# Fitting a nanobody to a charged helical surface

A helical surface crowded with glutamate and arginine poses a chemical problem. Its charges are comfortable in water, so a binder that covers them must offer polar partners while also fitting the nonpolar groups in between. Here such a surface belonged to 6-carboxy-5,6,7,8-tetrahydropterin synthase from Spirochaetota, and the binder was a 114-residue nanobody.

Target sequence: MHSLMVKKDFIASHYLIGGDWGNESRPHAHRYVLELVLGGRTLNRHNYLVDIVEVEEVLTSLALRFKDKLLNELPEFEGQNPSIELFSRILCSAISERIAEVRISSLSVTLWENDSAWARYDISRE

Starting nanobody: QVQLVESGGGLVQAEGSLRLSCLVSGDVDFSLLLGWYRQAPGKQREFVARIFYSGRTKYADSVRGRFTISKDNSKKTLYLQMGSLQPEDTAVYYCRLYDFRSYWGQGTQVTVSS

Backbone model:
Amino acid sequence: MHSLMVKKDFIASHYLIGGDWGNESRPHAHRYVLELVLGGRTLNRHNYLVDIVEVEEVLTSLALRFKDKLLNELPEFEGQNPSIELFSRILCSAISERIAEVRISSLSVTLWENDSAWARYDISRE
Amino acid sequence: QVQLVESGGGLVQAEGSLRLSCLVSGDVDFSLLLGWYRQAPGKQREFVARIFYSGRTKYADSVRGRFTISKDNSKKTLYLQMGSLQPEDTAVYYCRLYDFRSYWGQGTQVTVSS
Repeated sequence: MHSLMVKKDFIASHYLIGGDWGNESRPHAHRYVLELVLGGRTLNRHNYLVDIVEVEEVLTSLALRFKDKLLNELPEFEGQNPSIELFSRILCSAISERIAEVRISSLSVTLWENDSAWARYDISRE
Repeated sequence: QVQLVESGGGLVQAEGSLRLSCLVSGDVDFSLLLGWYRQAPGKQREFVARIFYSGRTKYADSVRGRFTISKDNSKKTLYLQMGSLQPEDTAVYYCRLYDFRSYWGQGTQVTVSS
């Protein structure tokens, strides 16, 4: 199994709803770090799993979608708390839709909201 | 409401040319990622071309060198210039836009006669 990791960061804001969260109930910013791991069993004739420049372009388009936005206002969250658990799933699904390379058999998104906390979502194409 | 409307399809002789357009309207970011797909009768929808935020393009092997994808951000219009058309290019052509999710147009028929 070959693996390739590409990462991208962006700043976005959110607030928590449905409780008394103190400062978390007011809009606040995080620097999100998105780590994408792509897995596959074979390489192409040039010994690449996938075109890494294309993967970077896909991550850039998604980072631009969320950069400097209040996540709570985006339709992806539909009145839900923009937790990193939910956000990592949304990102992983969006990336899977944009990367159609049949050689890719697995995708894993790890999303960090700070230096110590992450959530992960995995998709298998097998 | 997000709408993608293709136009420019039609009947053309082999070795001919067509230019497809896709006008995008609604609350979406047109600059991010767009593409063209096609579906021939009885076949699965297949990738044709895409254009990234950076302007970098990618093509299916079957159309490389014959088709050119481009866009005009000010007009929110995606284009596909198709040259050296062959009967196997006969299909319904769809534009696709990626924002928070992907959106499809309704398609435009291209028929290439021998």

Nothing was measured in a laboratory: structures and outcomes alike were computed predictions. Each mutant was made from the template, meaning the best design so far, and all swaps were in the binder. Numbering runs sequentially along each chain rather than following an antibody scheme.

## 1. R50H and R56K

The CDR2 swaps R50H and R56K were examined together, and the prediction was enhanced binding. R50 had formed a salt bridge with target E54 and a hydrogen bond to the backbone of target R98, while R56 had paired with target D51 and rested on V53. The shorter H50 and K56 only grazed the target. Binder Y98 left target E97, but framework residue F47 gained contact with target A100. Removing bulky arginines may have let the nanobody settle differently, although the contacts do not clearly explain the gain. Both swaps entered the template.

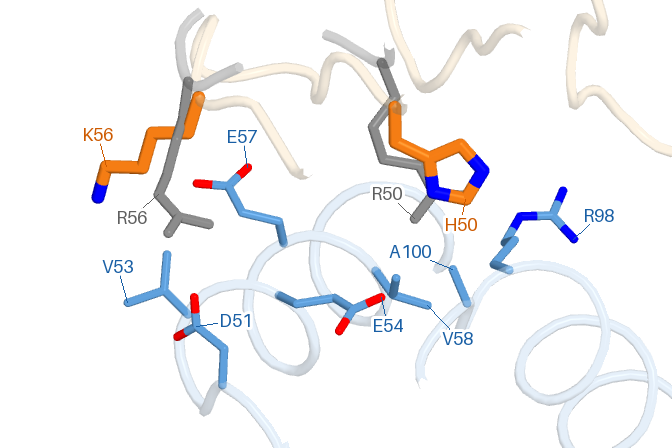
R50H and R56K are shown near target D51, V53, E54, E57, R98 and A100, with old side chains gray, new ones orange and target residues blue. These views use one predicted model apiece and draw its polar contacts as dashes; the text goes by what most predictions agree on, which may be fewer bonds.

## 2. L32H and H50L

The binder was modified through L32H and H50L, and its predicted affinity fell sharply. L32, in CDR1, had lain against target S61 and L64, whereas H50 had hardly reached the target. The mutant had no reliable bound arrangement. Polar histidine may have been a poor neighbor for target L64, but either swap could have been responsible.

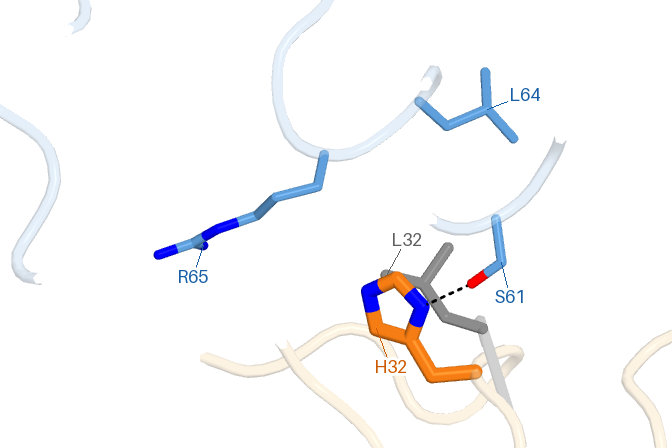
L32H is shown beside target S61, L64 and R65.

## 3. Y98L

For the Y98L mutant, computed affinity declined. In CDR3, the tyrosine had leaned on target R98; leucine kept that contact and added target E97. Elsewhere, binder L32 lost target S61 and L64, while binder Y53 gained target T60 and S61. The tyrosine may therefore have helped set how the other loops met the surface.

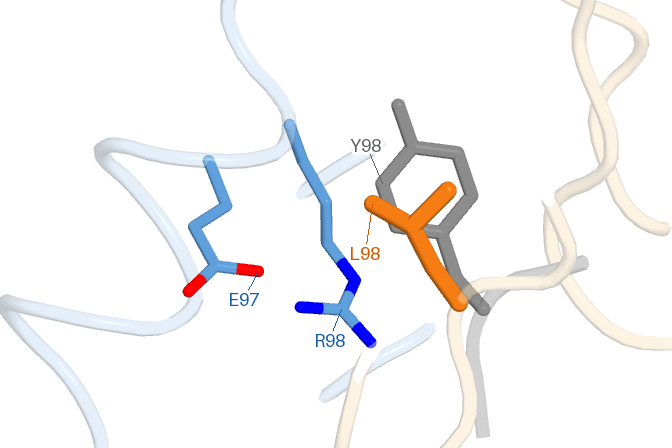
Y98L is shown with target E97 and R98.

## 4. D29Q

The D29Q mutant was predicted to be a better binder than the template. Neither side chain at this CDR1 position touched the target consistently, and binder L32 lost its contact with target S61, so the contacts leave the gain unexplained. Removing a negative charge may have eased longer-range repulsion from the site's glutamates. The swap was carried forward.

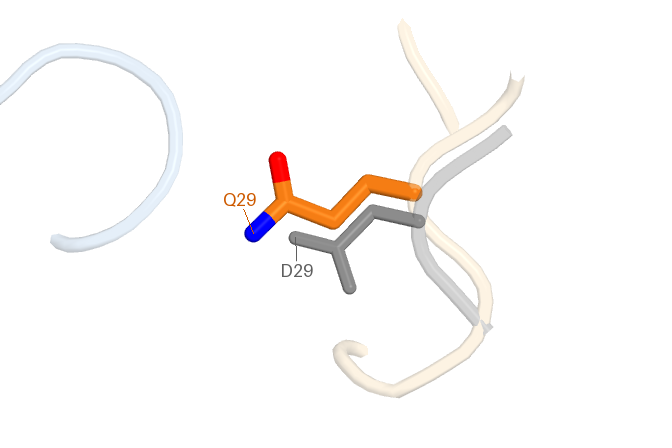
D29Q is shown with no target residue near enough to draw.

## 5. K56R and Y98F

For K56R with Y98F, the prediction was reduced binding. In this template K56 formed a salt bridge with target E57; arginine preserved it and also reached target V53. F98 stayed on target R98 and added E97, while binder F100 exchanged target P75 for R65, F66 and I90. The missing tyrosine hydroxyl may have shifted CDR3, though the two swaps were not separated.

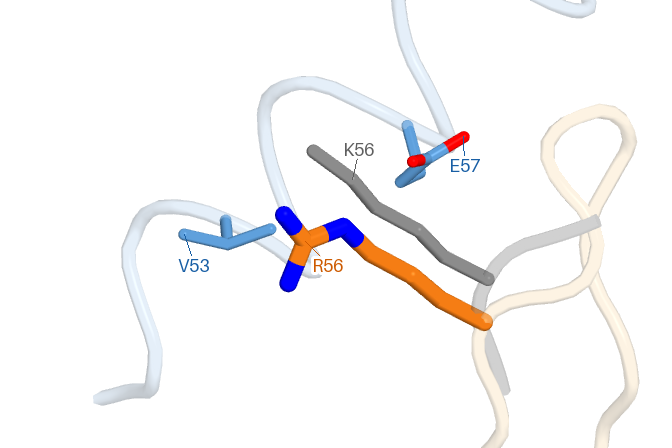
K56R is shown beside target V53 and E57.

## 6. F52K and F100K

With F52K and F100K introduced, predicted affinity fell steeply. F52, in CDR2, had lain along target E54 and E57, and F100, in CDR3, against target P75 and E76. No dependable complex emerged. Lysine might seem a natural partner for these glutamates, but their carbon stems also offer nonpolar surface, which a flat ring probably covered better.

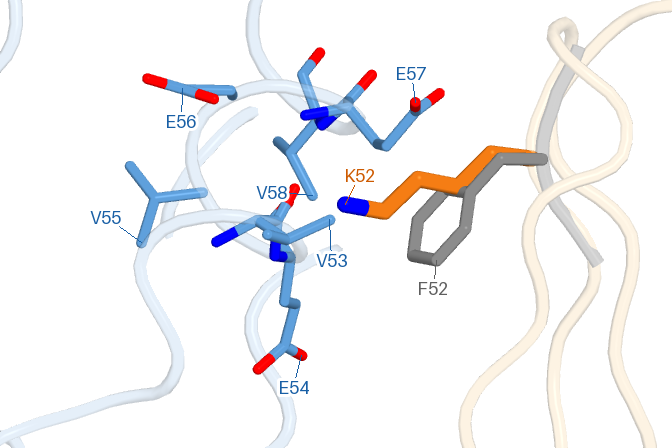
F52K is laid onto the template's pose near target E54, E57 and V58.

## 7. L33V and S102K

For the mutant carrying L33V and S102K, modelled affinity declined greatly. L33, in CDR1, had pressed against target R98, while S102, in CDR3, had just brushed target E97. The mutant could not be placed with confidence. Valine may have been too short to reach the arginine, or lysine too large for its position.

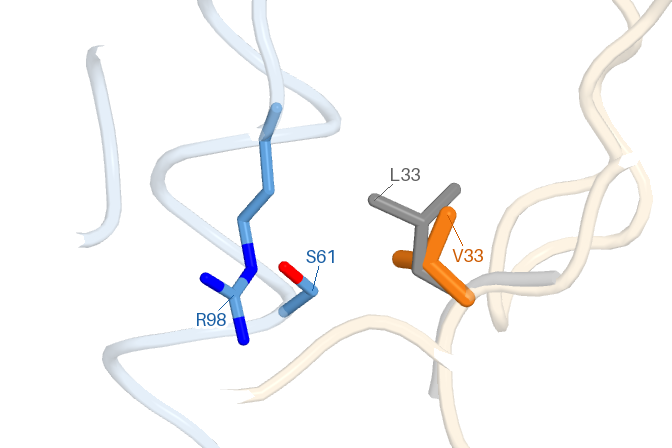
L33V is laid onto the template's pose near target S61 and R98.

## 8. L33D and F100Y

The mutant with L33D and F100Y was predicted to bind far worse than the template. D33 replaced packing against target R98 with a salt bridge, and Y100 kept target P75 and E76 while adding R65. However, binder L32, F47 and K56 lost their packing against target L64, A100 and E57, respectively. Burying a carboxylate or hydroxyl strips away its water, a cost the new contacts may not have repaid.

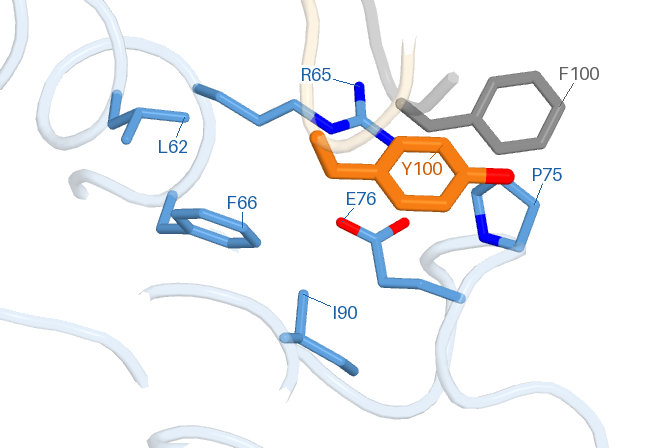
F100Y is shown among target R65, F66, P75 and E76.

## 9. L32Y and K56R

L32Y and K56R were tried together, and weaker binding was predicted. L32 had touched both L64 and R65 of the target, but tyrosine retained only R65. R56 again kept the bridge to target E57 and added V53. Loss of the nonpolar contact between the two leucines was a plausible cause, although it was not isolated.

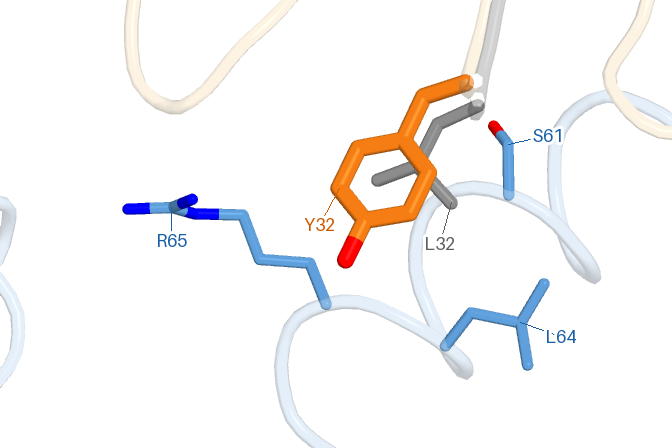
L32Y is shown beside target S61, L64 and R65.

## 10. K56R and D99E

The binder was altered through K56R and D99E, and its predicted affinity held steady. In CDR3, glutamate reproduced both the aspartate's salt bridge with target R65 and its backbone hydrogen bond to target R98. R56 still paired with target E57. Both positions apparently tolerated a longer side chain of the same charge, but the template stayed unchanged.

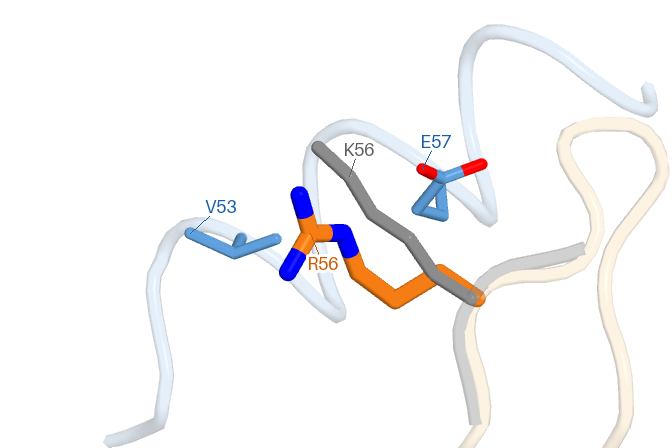
K56R is shown with target V53 and E57.

## 11. R96K and F100M

For the mutant with R96K and F100M, computed affinity declined sharply. K96, in CDR3, maintained the salt bridge with target E97. M100 kept target E76 but traded P75 for R65. A flexible methionine may have substituted poorly for a ring against proline, or lysine may have lacked arginine's hydrogen-bonding geometry.

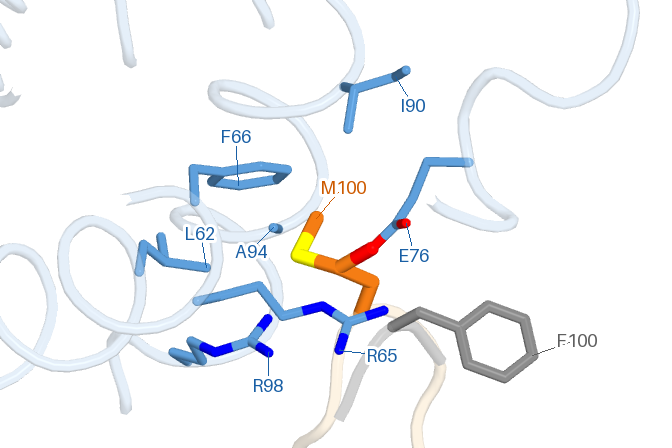
F100M is shown among target R65, F66, E76 and I90.

## 12. L33G

The L33G mutant was predicted to be a much poorer binder than the template. Glycine removed the side chain that had supported target R98, and no convincing bound position remained. This single swap suggested that position 33 needed nonpolar bulk, although glycine could also have loosened the backbone.

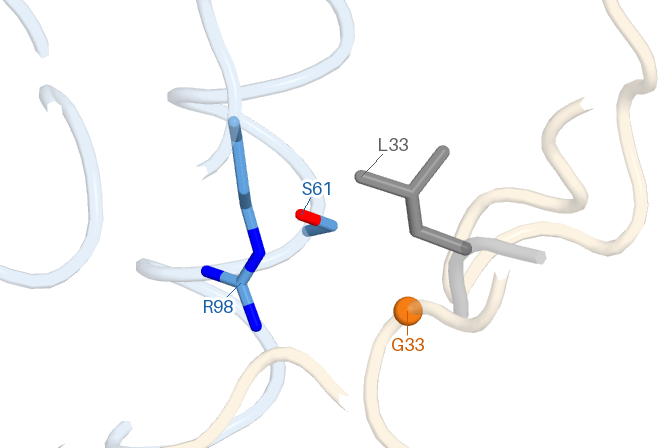
L33G is shown near target S61 and R98.

## 13. D99G and F100W

For D99G with F100W, the prediction was greatly reduced binding. G99 kept the backbone hydrogen bond to target R98, which needs no side chain, but lost the salt bridge with target R65. W100 still met target P75 and E76. The missing charge, a floppier loop or the larger ring could each have contributed.

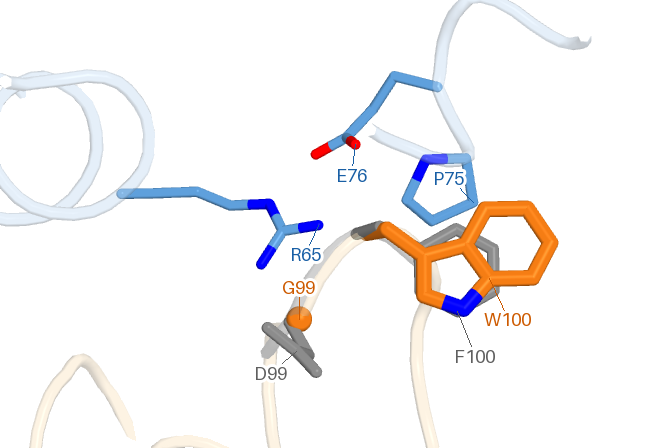
D99G and F100W are shown with target R65, P75 and E76.

## 14. L33M and K58N

With L33M and K58N introduced, predicted affinity rose. M33 retained contact with target R98 and extended to target V58. In CDR2, N58 gave up the lysine's salt bridge with target E54 and only skimmed that residue, which binder F52 also ceased to touch.

Methionine's longer, unbranched chain may have filled space that leucine could not, consistent with the poor showing of mutants bearing valine, aspartate or glycine there. Credit could not be divided between the swaps, and both joined the template.

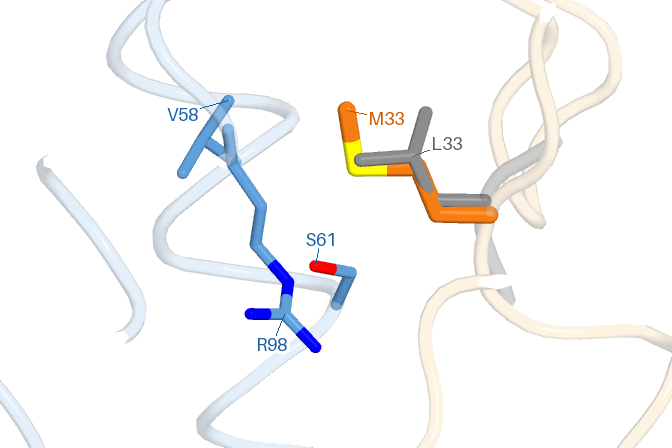
L33M is shown beside target V58, S61 and R98.

## 15. Y53Q and D99S

For the mutant carrying Y53Q and D99S, modelled affinity declined steeply. Y53, in CDR2, had covered target L64, and D99 had paired with target R65. With both the ring and the charge gone, no trustworthy complex was obtained. The result fitted a need for an acid at position 99 without proving it.

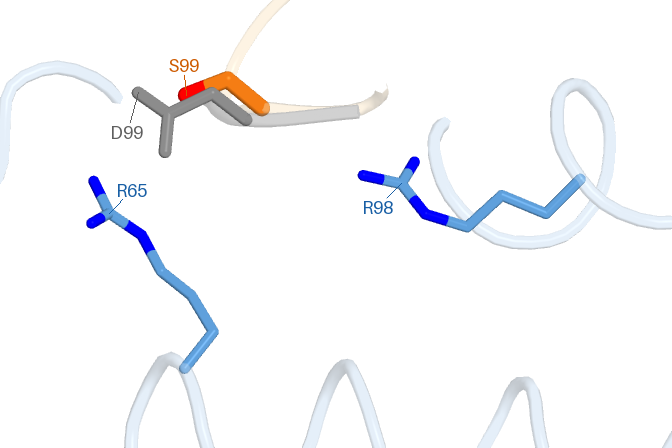
D99S is shown near target R65 and R98.

## 16. F52V

The F52V mutant was predicted to bind far more weakly than the template. Phenylalanine had spanned target E57 and V58, whereas valine reached only E57. Binder M33 also lost target V58, and binder S102 lost a hydrogen bond to target E97. New backbone hydrogen bonds from binder L32 and Y53 to target S61 did not compensate. The ring probably organized the nonpolar packing around target V58.

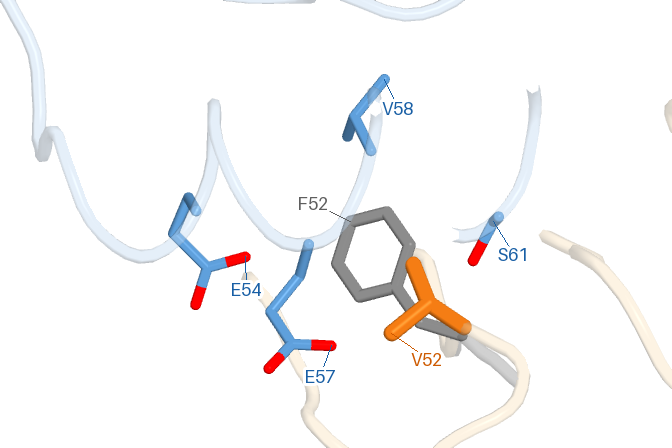
F52V is shown with target E54, E57, V58 and S61.

## 17. F52L and Y53F

F52L and Y53F were examined together, and much weaker binding was predicted. The original rings had covered target E57, V58 and L64; the mutant's placement was too uncertain to assign contacts. Staying hydrophobic was apparently insufficient, so the ring shape at position 52, the hydroxyl at 53, or both may have mattered.

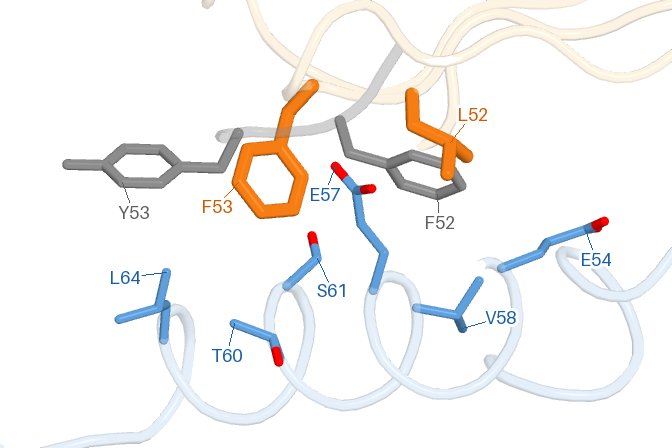
F52L and Y53F are shown along target E57, V58, S61 and L64.

## 18. Q29Y and F100S

The binder was modified through Q29Y and F100S, and its predicted affinity fell sharply. Q29 had only grazed target R65, while F100 had sat against target P75 and E76. No reliable binding arrangement was found. Small, polar serine was the likelier cause, since it could scarcely cover the same patch, but tyrosine may have contributed.

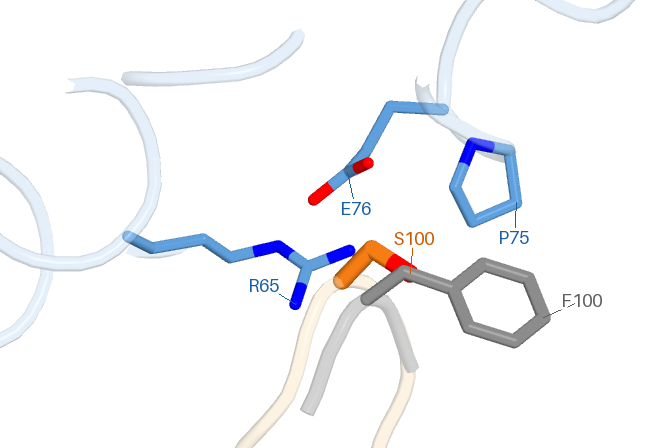
F100S is laid onto the template's pose near target R65, P75 and E76.

## 19. Y98S and F100I

For the mutant with Y98S and F100I, computed affinity declined greatly. The swaps removed the CDR3 rings that had met target R98, P75 and E76, and the resulting complex was uncertain. Short serine and branched isoleucine presumably could not together replace those broad, flat faces.

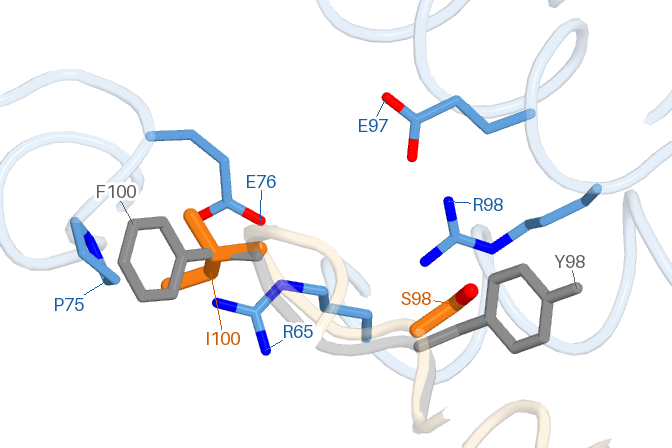
Y98S and F100I are laid onto the template's pose near target P75, E76, E97 and R98.

## What the target asked of a binder

The best design was mutant 14, which carried D29Q, L33M, R50H, R56K and K58N. Its interface was confidently modelled, and it was predicted to bind far better than the starting nanobody.

Final sequence: QVQLVESGGGLVQAEGSLRLSCLVSGDVQFSLMLGWYRQAPGKQREFVAHIFYSGKTNYADSVRGRFTISKDNSKKTLYLQMGSLQPEDTAVYYCRLYDFRSYWGQGTQVTVSS

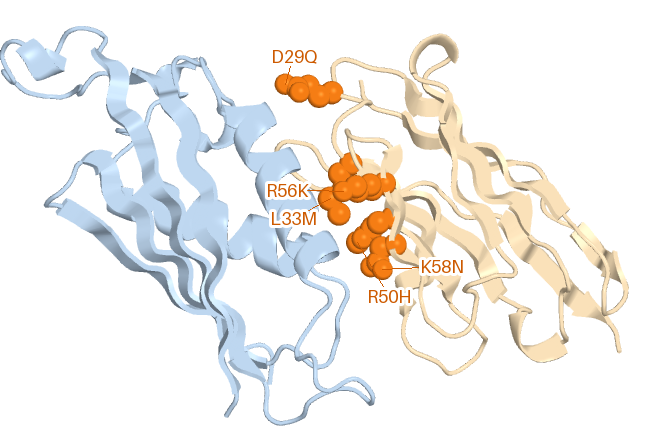
The final complex is shown with the target pale blue, the binder pale orange and side chains that differ from the start as orange spheres.

Despite the site's many charges, the predictions favored well-fitted nonpolar and aromatic side chains. Single swaps gave the clearest support to phenylalanine at binder position 52, over target E57 and V58, and to a long nonpolar residue at 33 and tyrosine at 98, both against target R98. Paired swaps also favored binder F100 on target P75 and E76, and binder L32 and Y53 on target L64.

Around this packing, the favored designs kept an acid at binder position 99 facing target R65, binder R96 and S102 facing target E97, and the never-varied binder S54 bonded to target E57. Neutral glutamine was preferred to aspartate at position 29, and the original salt bridges to target D51 and E54 appeared dispensable.

The predictions disfavored mutants that shrank the packing residues, replaced them with charges or removed the acid at 99, even when new contacts appeared in exchange.